# Designing a nanobody against a RidA family protein

The target is a RidA family protein from Pseudomonadota.

Target sequence: MGKRRSIDVEGFSHGANPIPAASRVGNIVMTGGVSGLDPATQTIPPDAAEQCRLMFANLRRILEAAGTSPDDVVKVTVWIRNQKVREVINPQWLAMFPNAASRPARHTLLNENLAGSLLIQCDAMAVITAG

Starting nanobody sequence, numbered sequentially along the chain: EVQLVESGGGTVQPGGSLRLSCEVSGTTFSLYEMGWDRQAPGKQRELVATISTRGITYYADSVKGRFAISRDKDKNTVYLEMNNLKPEDTAVYYCDVSDPRDADLFGGTSWGQGTQVTVSS

Predicted starting complex, target first:
Amino acid sequence: MGKRRSIDVEGFSHGANPIPAASRVGNIVMTGGVSGLDPATQTIPPDAAEQCRLMFANLRRILEAAGTSPDDVVKVTVWIRNQKVREVINPQWLAMFPNAASRPARHTLLNENLAGSLLIQCDAMAVITAG
Amino acid sequence: EVQLVESGGGTVQPGGSLRLSCEVSGTTFSLYEMGWDRQAPGKQRELVATISTRGITYYADSVKGRFAISRDKDKNTVYLEMNNLKPEDTAVYYCDVSDPRDADLFGGTSWGQGTQVTVSS
Repeated sequence: MGKRRSIDVEGFSHGANPIPAASRVGNIVMTGGVSGLDPATQTIPPDAAEQCRLMFANLRRILEAAGTSPDDVVKVTVWIRNQKVREVINPQWLAMFPNAASRPARHTLLNENLAGSLLIQCDAMAVITAG
Repeated sequence: EVQLVESGGGTVQPGGSLRLSCEVSGTTFSLYEMGWDRQAPGKQRELVATISTRGITYYADSVKGRFAISRDKDKNTVYLEMNNLKPEDTAVYYCDVSDPRDADLFGGTSWGQGTQVTVSS
């Protein structure tokens, strides 16, 4: 059993909050909240589809920094501010998880109180099966 | 600690105008997305307007074209100019700040104490 390791990713942090992008113990990786933060500008774009695209791009970067990949993801939980935002998810979901026989579970939940201008965010759990 | 002080609320007649101000202290102002929410009696809080760290604005449909948000880095202040006010705009208005880098659902937003806006019909 390995020691717990905090995963940090350049351009993506939780600001002043002492929260790593993800945490890893052995073969288990859990992310914190993942948003559509643009790493180049450090802003959240106003468009939901663009937030979603960036959110999945950020998720990939976090998984890779943790030593894993989308292939090891078991569950993604997605939070949306309103029901209309749901329509932007599947294009990115299918792009990241194109094999129907090998997709993670997903739960999409409504939260009208997402922080600031966030329309969507997610978290993910991965289990590394190497070995 | 981030501190927010709203001012500029009051009572106006329909069609009137108000300008809300929010002074921000205890942090680096340029790192925060700023916004205004409102809450009418018996209703849930709703987002009114936001302005990003780069000045990009967003407005709820109910206020688009009537309200304008702006920020002044030199004064560490965010403003909400409210024009053509309607009775349905009556609410407590809250200034809020959010670190756009922080996606922690329950710890990423700070709010002020609010300022009352009343549009008497």

All structures and binding effects described here were predicted by computation, and none was measured in a laboratory.

## 1. R101S + L105I

With R101S + L105I, predicted binding was reduced, and the starting design remained the parent. In the binder's CDR3, Arg101 had lain against target Gly15, Leu37 and Gln42, and Leu105 against Trp79 and Gln121. Serine shortened one side chain and isoleucine moved the other's branch toward the backbone, but the variant could not be docked reliably, leaving the cause unclear.

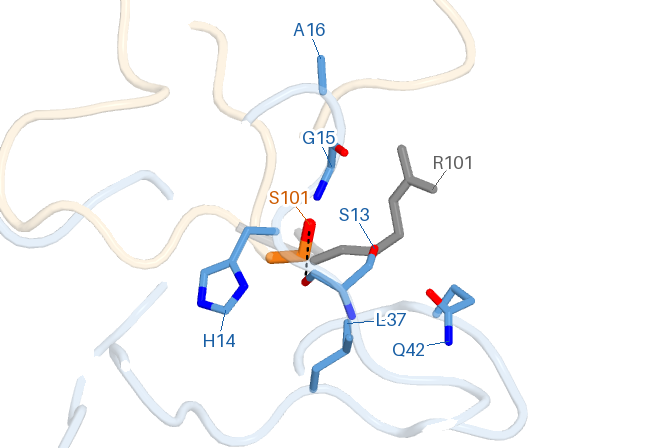
R101S near target Gly15, Leu37 and Gln42, with the old side chain gray, the new one orange and target residues blue. These views use one predicted model apiece and draw its polar contacts as dashes; the description keeps to bonds found in a majority of the models.

## 2. R54K + A103P

R54K + A103P came out ahead in the prediction and became the parent. In CDR2, Lys54 kept arginine's contact with target Thr43 but lost its hydrogen bond to the Thr41 backbone. In CDR3, Pro103 preserved alanine's contact with target Gly33 and backbone hydrogen bond to Gln121, and also reached His14. Elsewhere, binder Leu47 met target Arg81, while binder Arg101 left Leu37. Proline may have stiffened the loop usefully, though neither substitution was tested alone.

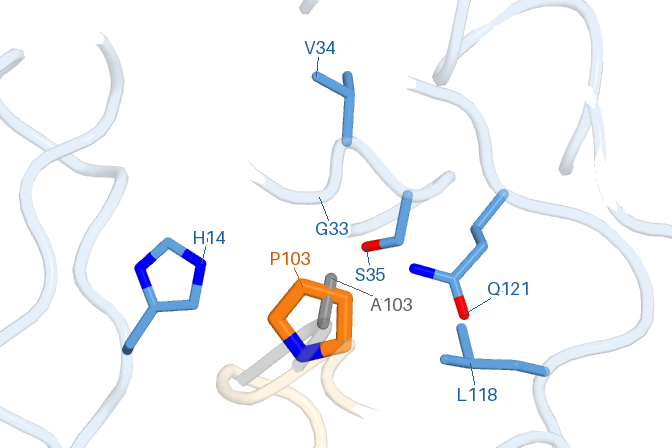
A103P beside target His14, Gly33 and Gln121.

## 3. E33D + I56R

Predicted affinity was far lower with E33D + I56R, which gave no dependable model of the complex. The binder's Glu33, in CDR1, had hydrogen-bonded to both the side chain and backbone of target Ser117, and aspartate, one methylene shorter, may not reach as well. Arginine also put a charge where binder Ile56 had made nonpolar contact with target Pro46.

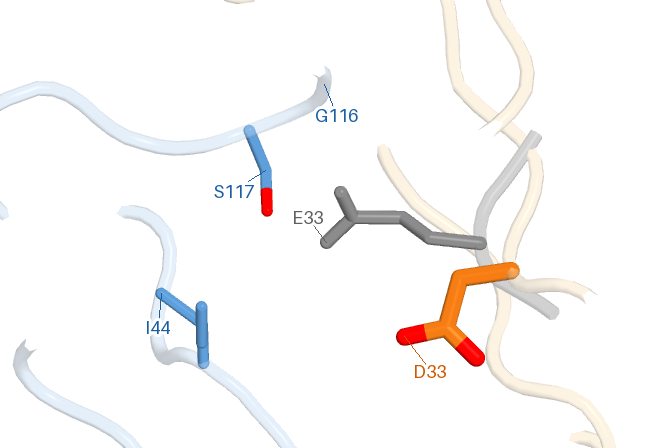
E33D with target Ile44, Gly116 and Ser117.

## 4. E33D + K54R + P103A

E33D + K54R + P103A was predicted to destabilize the complex severely. The reversions at binder positions 54 and 103, facing target Thr43 and Gly33, made this simply the starting design with Asp33. That design had a defined interface and this variant had no credible one, which pointed to glutamate's reach toward target Ser117 as important.

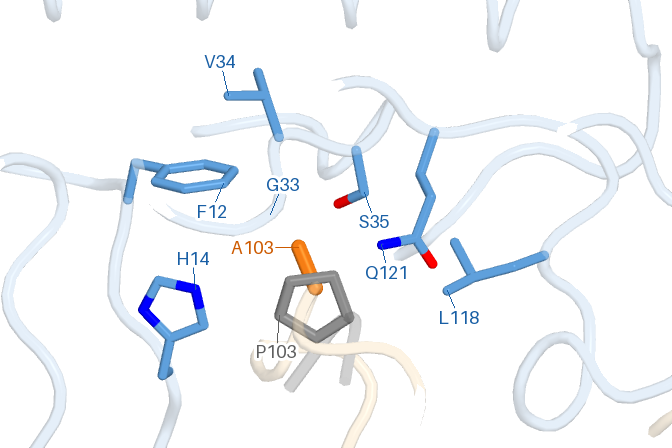
P103A near target His14, Gly33 and Gln121.

## 5. Y58L + L105I

Y58L + L105I improved predicted binding, and both substitutions were carried forward. In CDR2, Tyr58 had only grazed target Pro46 and Leu119, whereas leucine settled against both, as suits an aliphatic side chain on a nonpolar patch. Binder Leu105, which in this parent rested on target Leu114, became an isoleucine that merely brushed Ala115. The contacts suggested Leu58 as the source of the gain, without isolating it.

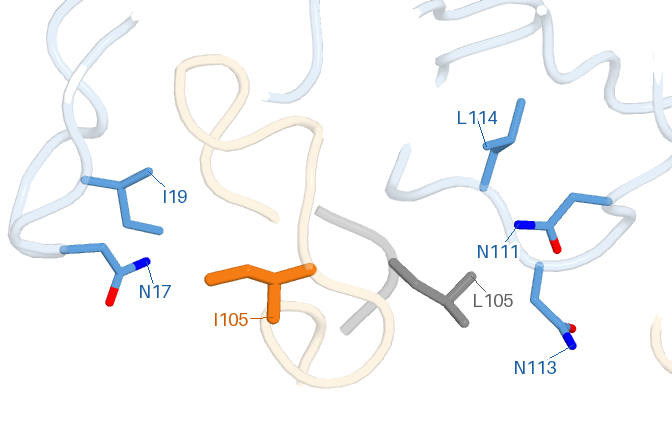
L105I near target Asn111, Asn113 and Leu114.

## 6. S98L + D104L

The prediction put S98L + D104L far behind the parent, with no convincing binding arrangement. Both CDR3 residues had been marginal contacts, Ser98 with target Ala115 and Gly116, and Asp104 with Ile19. Leucine might have crowded the target backbone at 98 or removed polar support for the binder's loop at 104. A light contact evidently did not guarantee room for a greasy side chain.

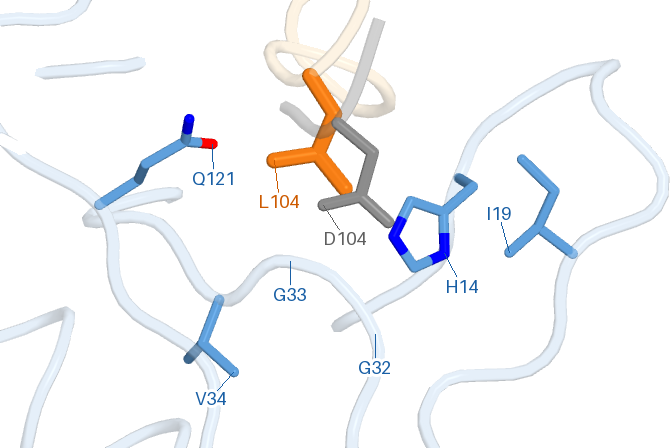
D104L near target His14, Ile19 and Gln121.

## 7. T57F + D102N + F106Y

Predicted affinity was lower for T57F + D102N + F106Y, so the parent stood. Binder Phe57, like threonine, hardly engaged target Pro46. In CDR3, Asp102 had contacted target His14 and Asn17 and hydrogen-bonded to the latter, while neutral asparagine only skimmed them. Adding a hydroxyl to binder Phe106 coincided with losing its contact with target Asn113. Either loss could have contributed.

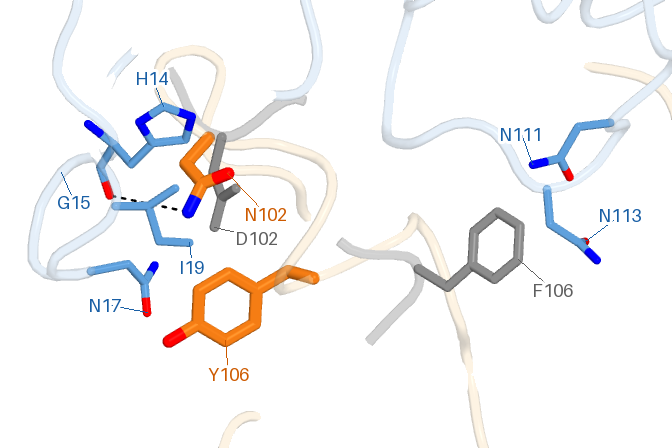
D102N and F106Y with target His14, Asn17 and Asn113.

## 8. E33D + K54R + I105P

E33D + K54R + I105P was markedly inferior by the computed score and could not be placed with confidence. Binder Lys54 had lain along target Thr41 and Thr43, and Ile105 had scarcely touched Ala115. Shortening Glu33, the binder's link to target Ser117, was again the likeliest problem, and could have masked any effect of the other substitutions.

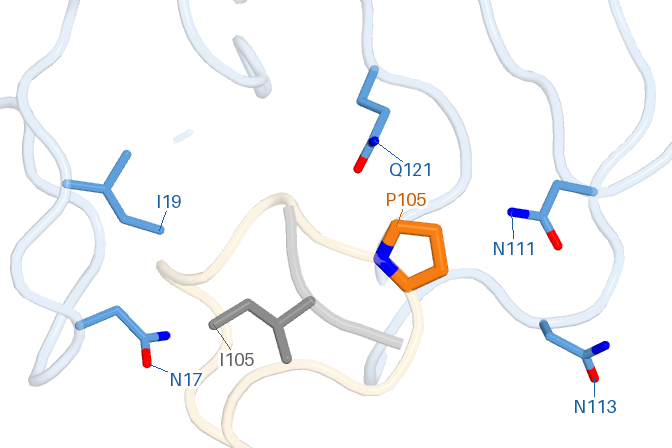
I105P near target Asn111, Asn113 and Gln121.

## 9. I56P + P103L + F106Y

Predicted binding was sharply reduced by I56P + P103L + F106Y, and no trustworthy complex emerged. Proline removed a backbone NH and some bulk where binder Ile56 had met target Pro46. Leucine may have been too large for the spot beside target His14 and Gly33, which had accepted alanine and proline. Tyr106 again altered the ring that had faced target Asn113.

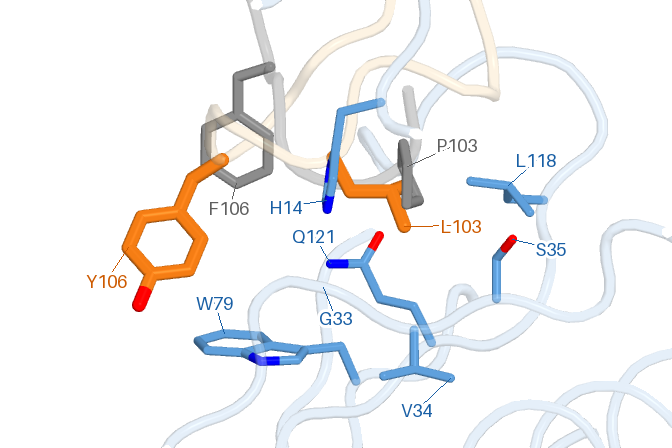
P103L and F106Y with target His14, Gly33, Trp79 and Gln121.

## 10. E33R + T50S + S98A

For E33R + T50S + S98A, predicted affinity fell a long way, and the binder's position became uncertain. Arginine replaced the hydrogen-bond acceptor facing target Ser117 with a bulky donor of opposite charge, probably the main cost. Binder Thr50, in CDR2, had also leaned on Ser117 and now lacked its methyl, while binder Ser98 lost its hydroxyl near target Ala115 and Gly116.

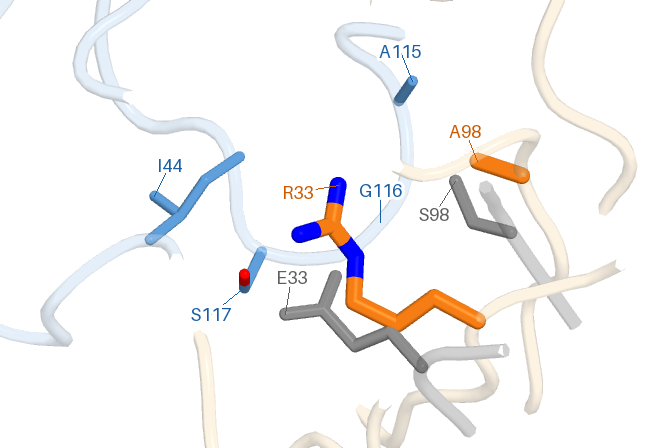
E33R and S98A with target Ala115, Gly116 and Ser117.

## 11. P100G + F106L

P100G + F106L came out well behind in the prediction, without a reliable docked structure. In CDR3, Pro100 had sat against target Ile44, and Phe106 against Asn113. Glycine removed a nonpolar side chain and freed the backbone, while leucine gave up a flat aromatic face, so both packing and loop shape may have suffered.

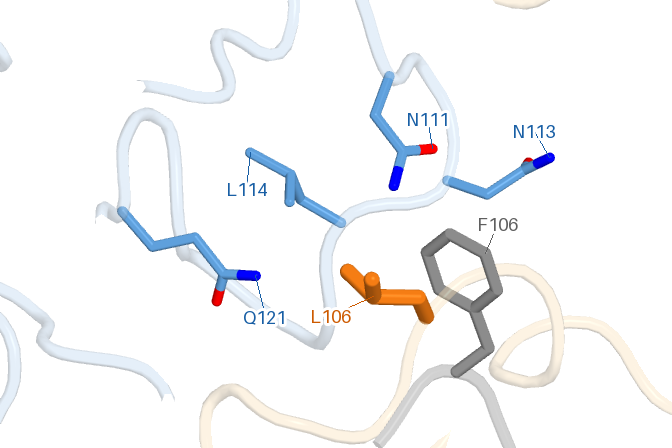
F106L near target Asn111, Asn113 and Leu114.

## 12. L58P + S98N + R101W

L58P + S98N + R101W was predicted to destabilize the complex greatly, leaving no clear binding mode. Proline probably could not replace binder Leu58 against target Pro46 and Leu119, and may have distorted the binder's strand. Asn98 added bulk near target Ala115 and Gly116, and Trp101 put a rigid ring where flexible arginine had met Gly15.

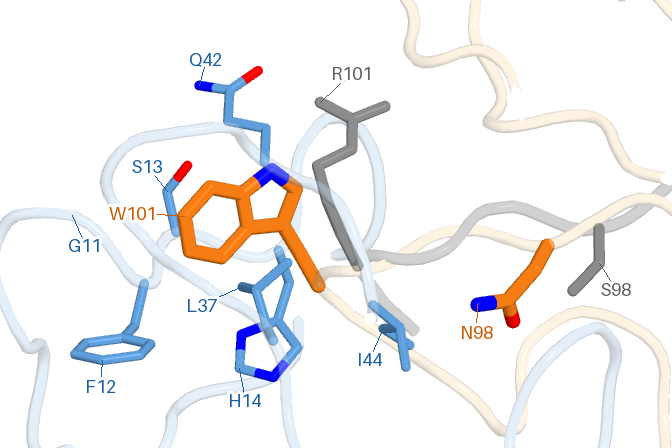
R101W and S98N with target His14, Leu37, Gln42 and Ile44.

## 13. E33P + I56T + D102S

With E33P + I56T + D102S, predicted binding was much reduced, and the model offered no firm placement. Proline could not make the side-chain hydrogen bonds of binder Glu33 to target Ser117, which may have been explanation enough. Threonine also offered target Pro46 less nonpolar surface than Ile56 had, and serine shortened the residue that had bonded to target Asn17.

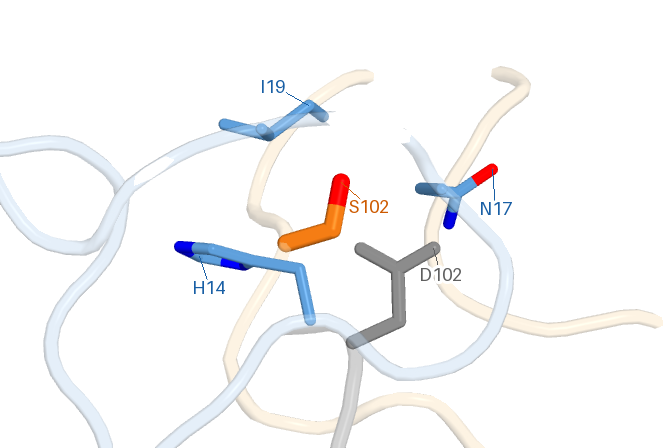
D102S beside target His14, Asn17 and Ile19.

## 14. P100V + R101S + D102N

Predicted affinity was higher with P100V + R101S + D102N, which became the parent. Binder Val100 kept target Ile44 and added Ala115. Ser101 traded arginine's contact with target Gly15 for contact with His14 and a hydrogen bond to its backbone. Asn102 stayed against target Asn17, without aspartate's hydrogen bond or His14 contact. Elsewhere, binder Leu31 reached target Leu37, Thr50 reached Gly116, and Lys54 bonded to the Thr41 backbone.

R101S and D102N had each appeared in an inferior variant, so their value may depend on their neighbors, perhaps on the loop relaxing once Pro100 was gone.

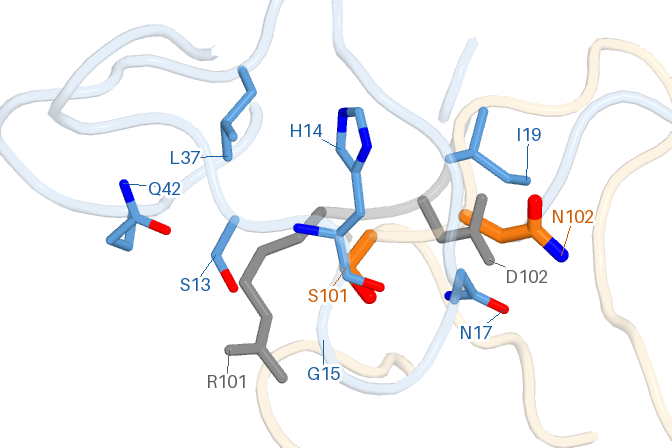
R101S and D102N with target His14, Gly15 and Asn17.

## 15. V100M + I105P

V100M + I105P was predicted to stabilize the complex, and both substitutions were kept. Binder Met100 retained target Ile44 and Ala115 and extended to Gly116 and Leu118, plausibly because a long, flexible side chain filled that largely nonpolar space better. In this parent, Ile105 lay on target Trp79 with a backbone hydrogen bond to Asn111, and proline preserved both. Binder Phe106 also reached Trp79, while Glu33 lost packing against Ser117 but kept its hydrogen bonds. The two substitutions' contributions could not be separated.

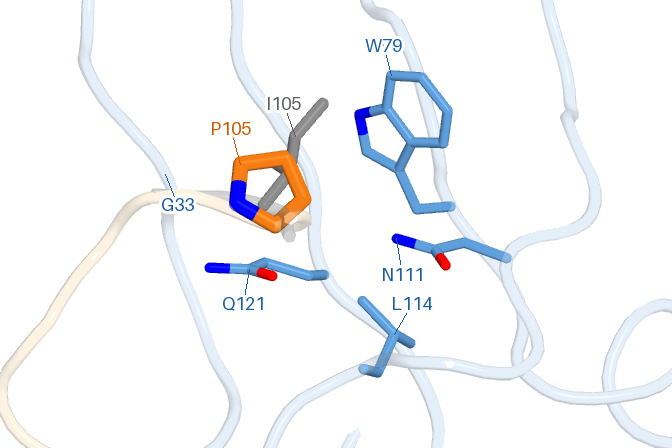
I105P beside target Trp79 and Asn111.

## The final design

That last variant was the best overall, far ahead of the start in the prediction and with a confidently modelled interface. It carried R54K + Y58L + P100M + R101S + D102N + A103P + L105P.

Final sequence: EVQLVESGGGTVQPGGSLRLSCEVSGTTFSLYEMGWDRQAPGKQRELVATISTKGITLYADSVKGRFAISRDKDKNTVYLEMNNLKPEDTAVYYCDVSDMSNPDPFGGTSWGQGTQVTVSS

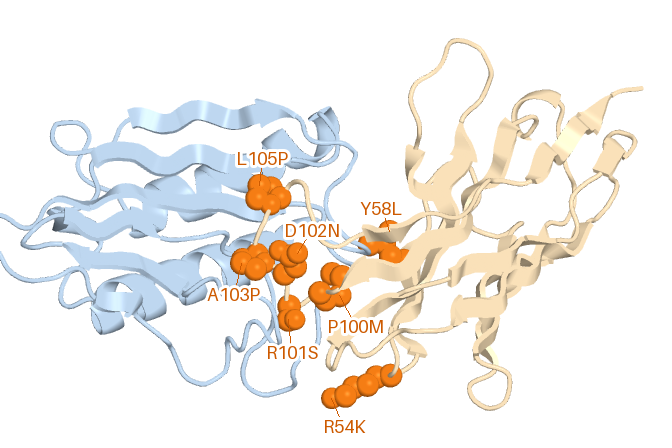
The final complex, with the target pale blue, the binder pale orange and side chains that differ from the start as orange spheres.

## What the target wants

The predictions favored glutamate at binder position 33, hydrogen-bonded to target Ser117, with Thr50 packed alongside. They also favored aliphatic side chains on the nonpolar patches: Ile56 and Leu58 around target Pro46, and a long residue such as Met100 between target Ile44 and Leu118. Lys54 supplied a hydrogen bond to the target's Thr41 backbone.

In CDR3, the favored polar residues were small, with Ser98 and Ser101 bonding to the backbones of target Gly116 and His14, and Asp99 and Asn102 meeting Asn17. Compact prolines at 103 and 105 left their backbone carbonyls available to target Gln121 and Asn111, and Pro105 and Phe106 covered Trp79. The binder's framework contributed too, with Gln44, Arg45 and Leu47 meeting target Glu112, Asn113 and Arg81.

The predictions argued most clearly against replacing binder Glu33, even with aspartate. Less certainly, because these substitutions always came with others, they disfavored polar residues at 56, proline at 56 or 58, glycine at 100, large side chains at 98 or 103, leucine at 104, tryptophan at 101, and replacing Phe106.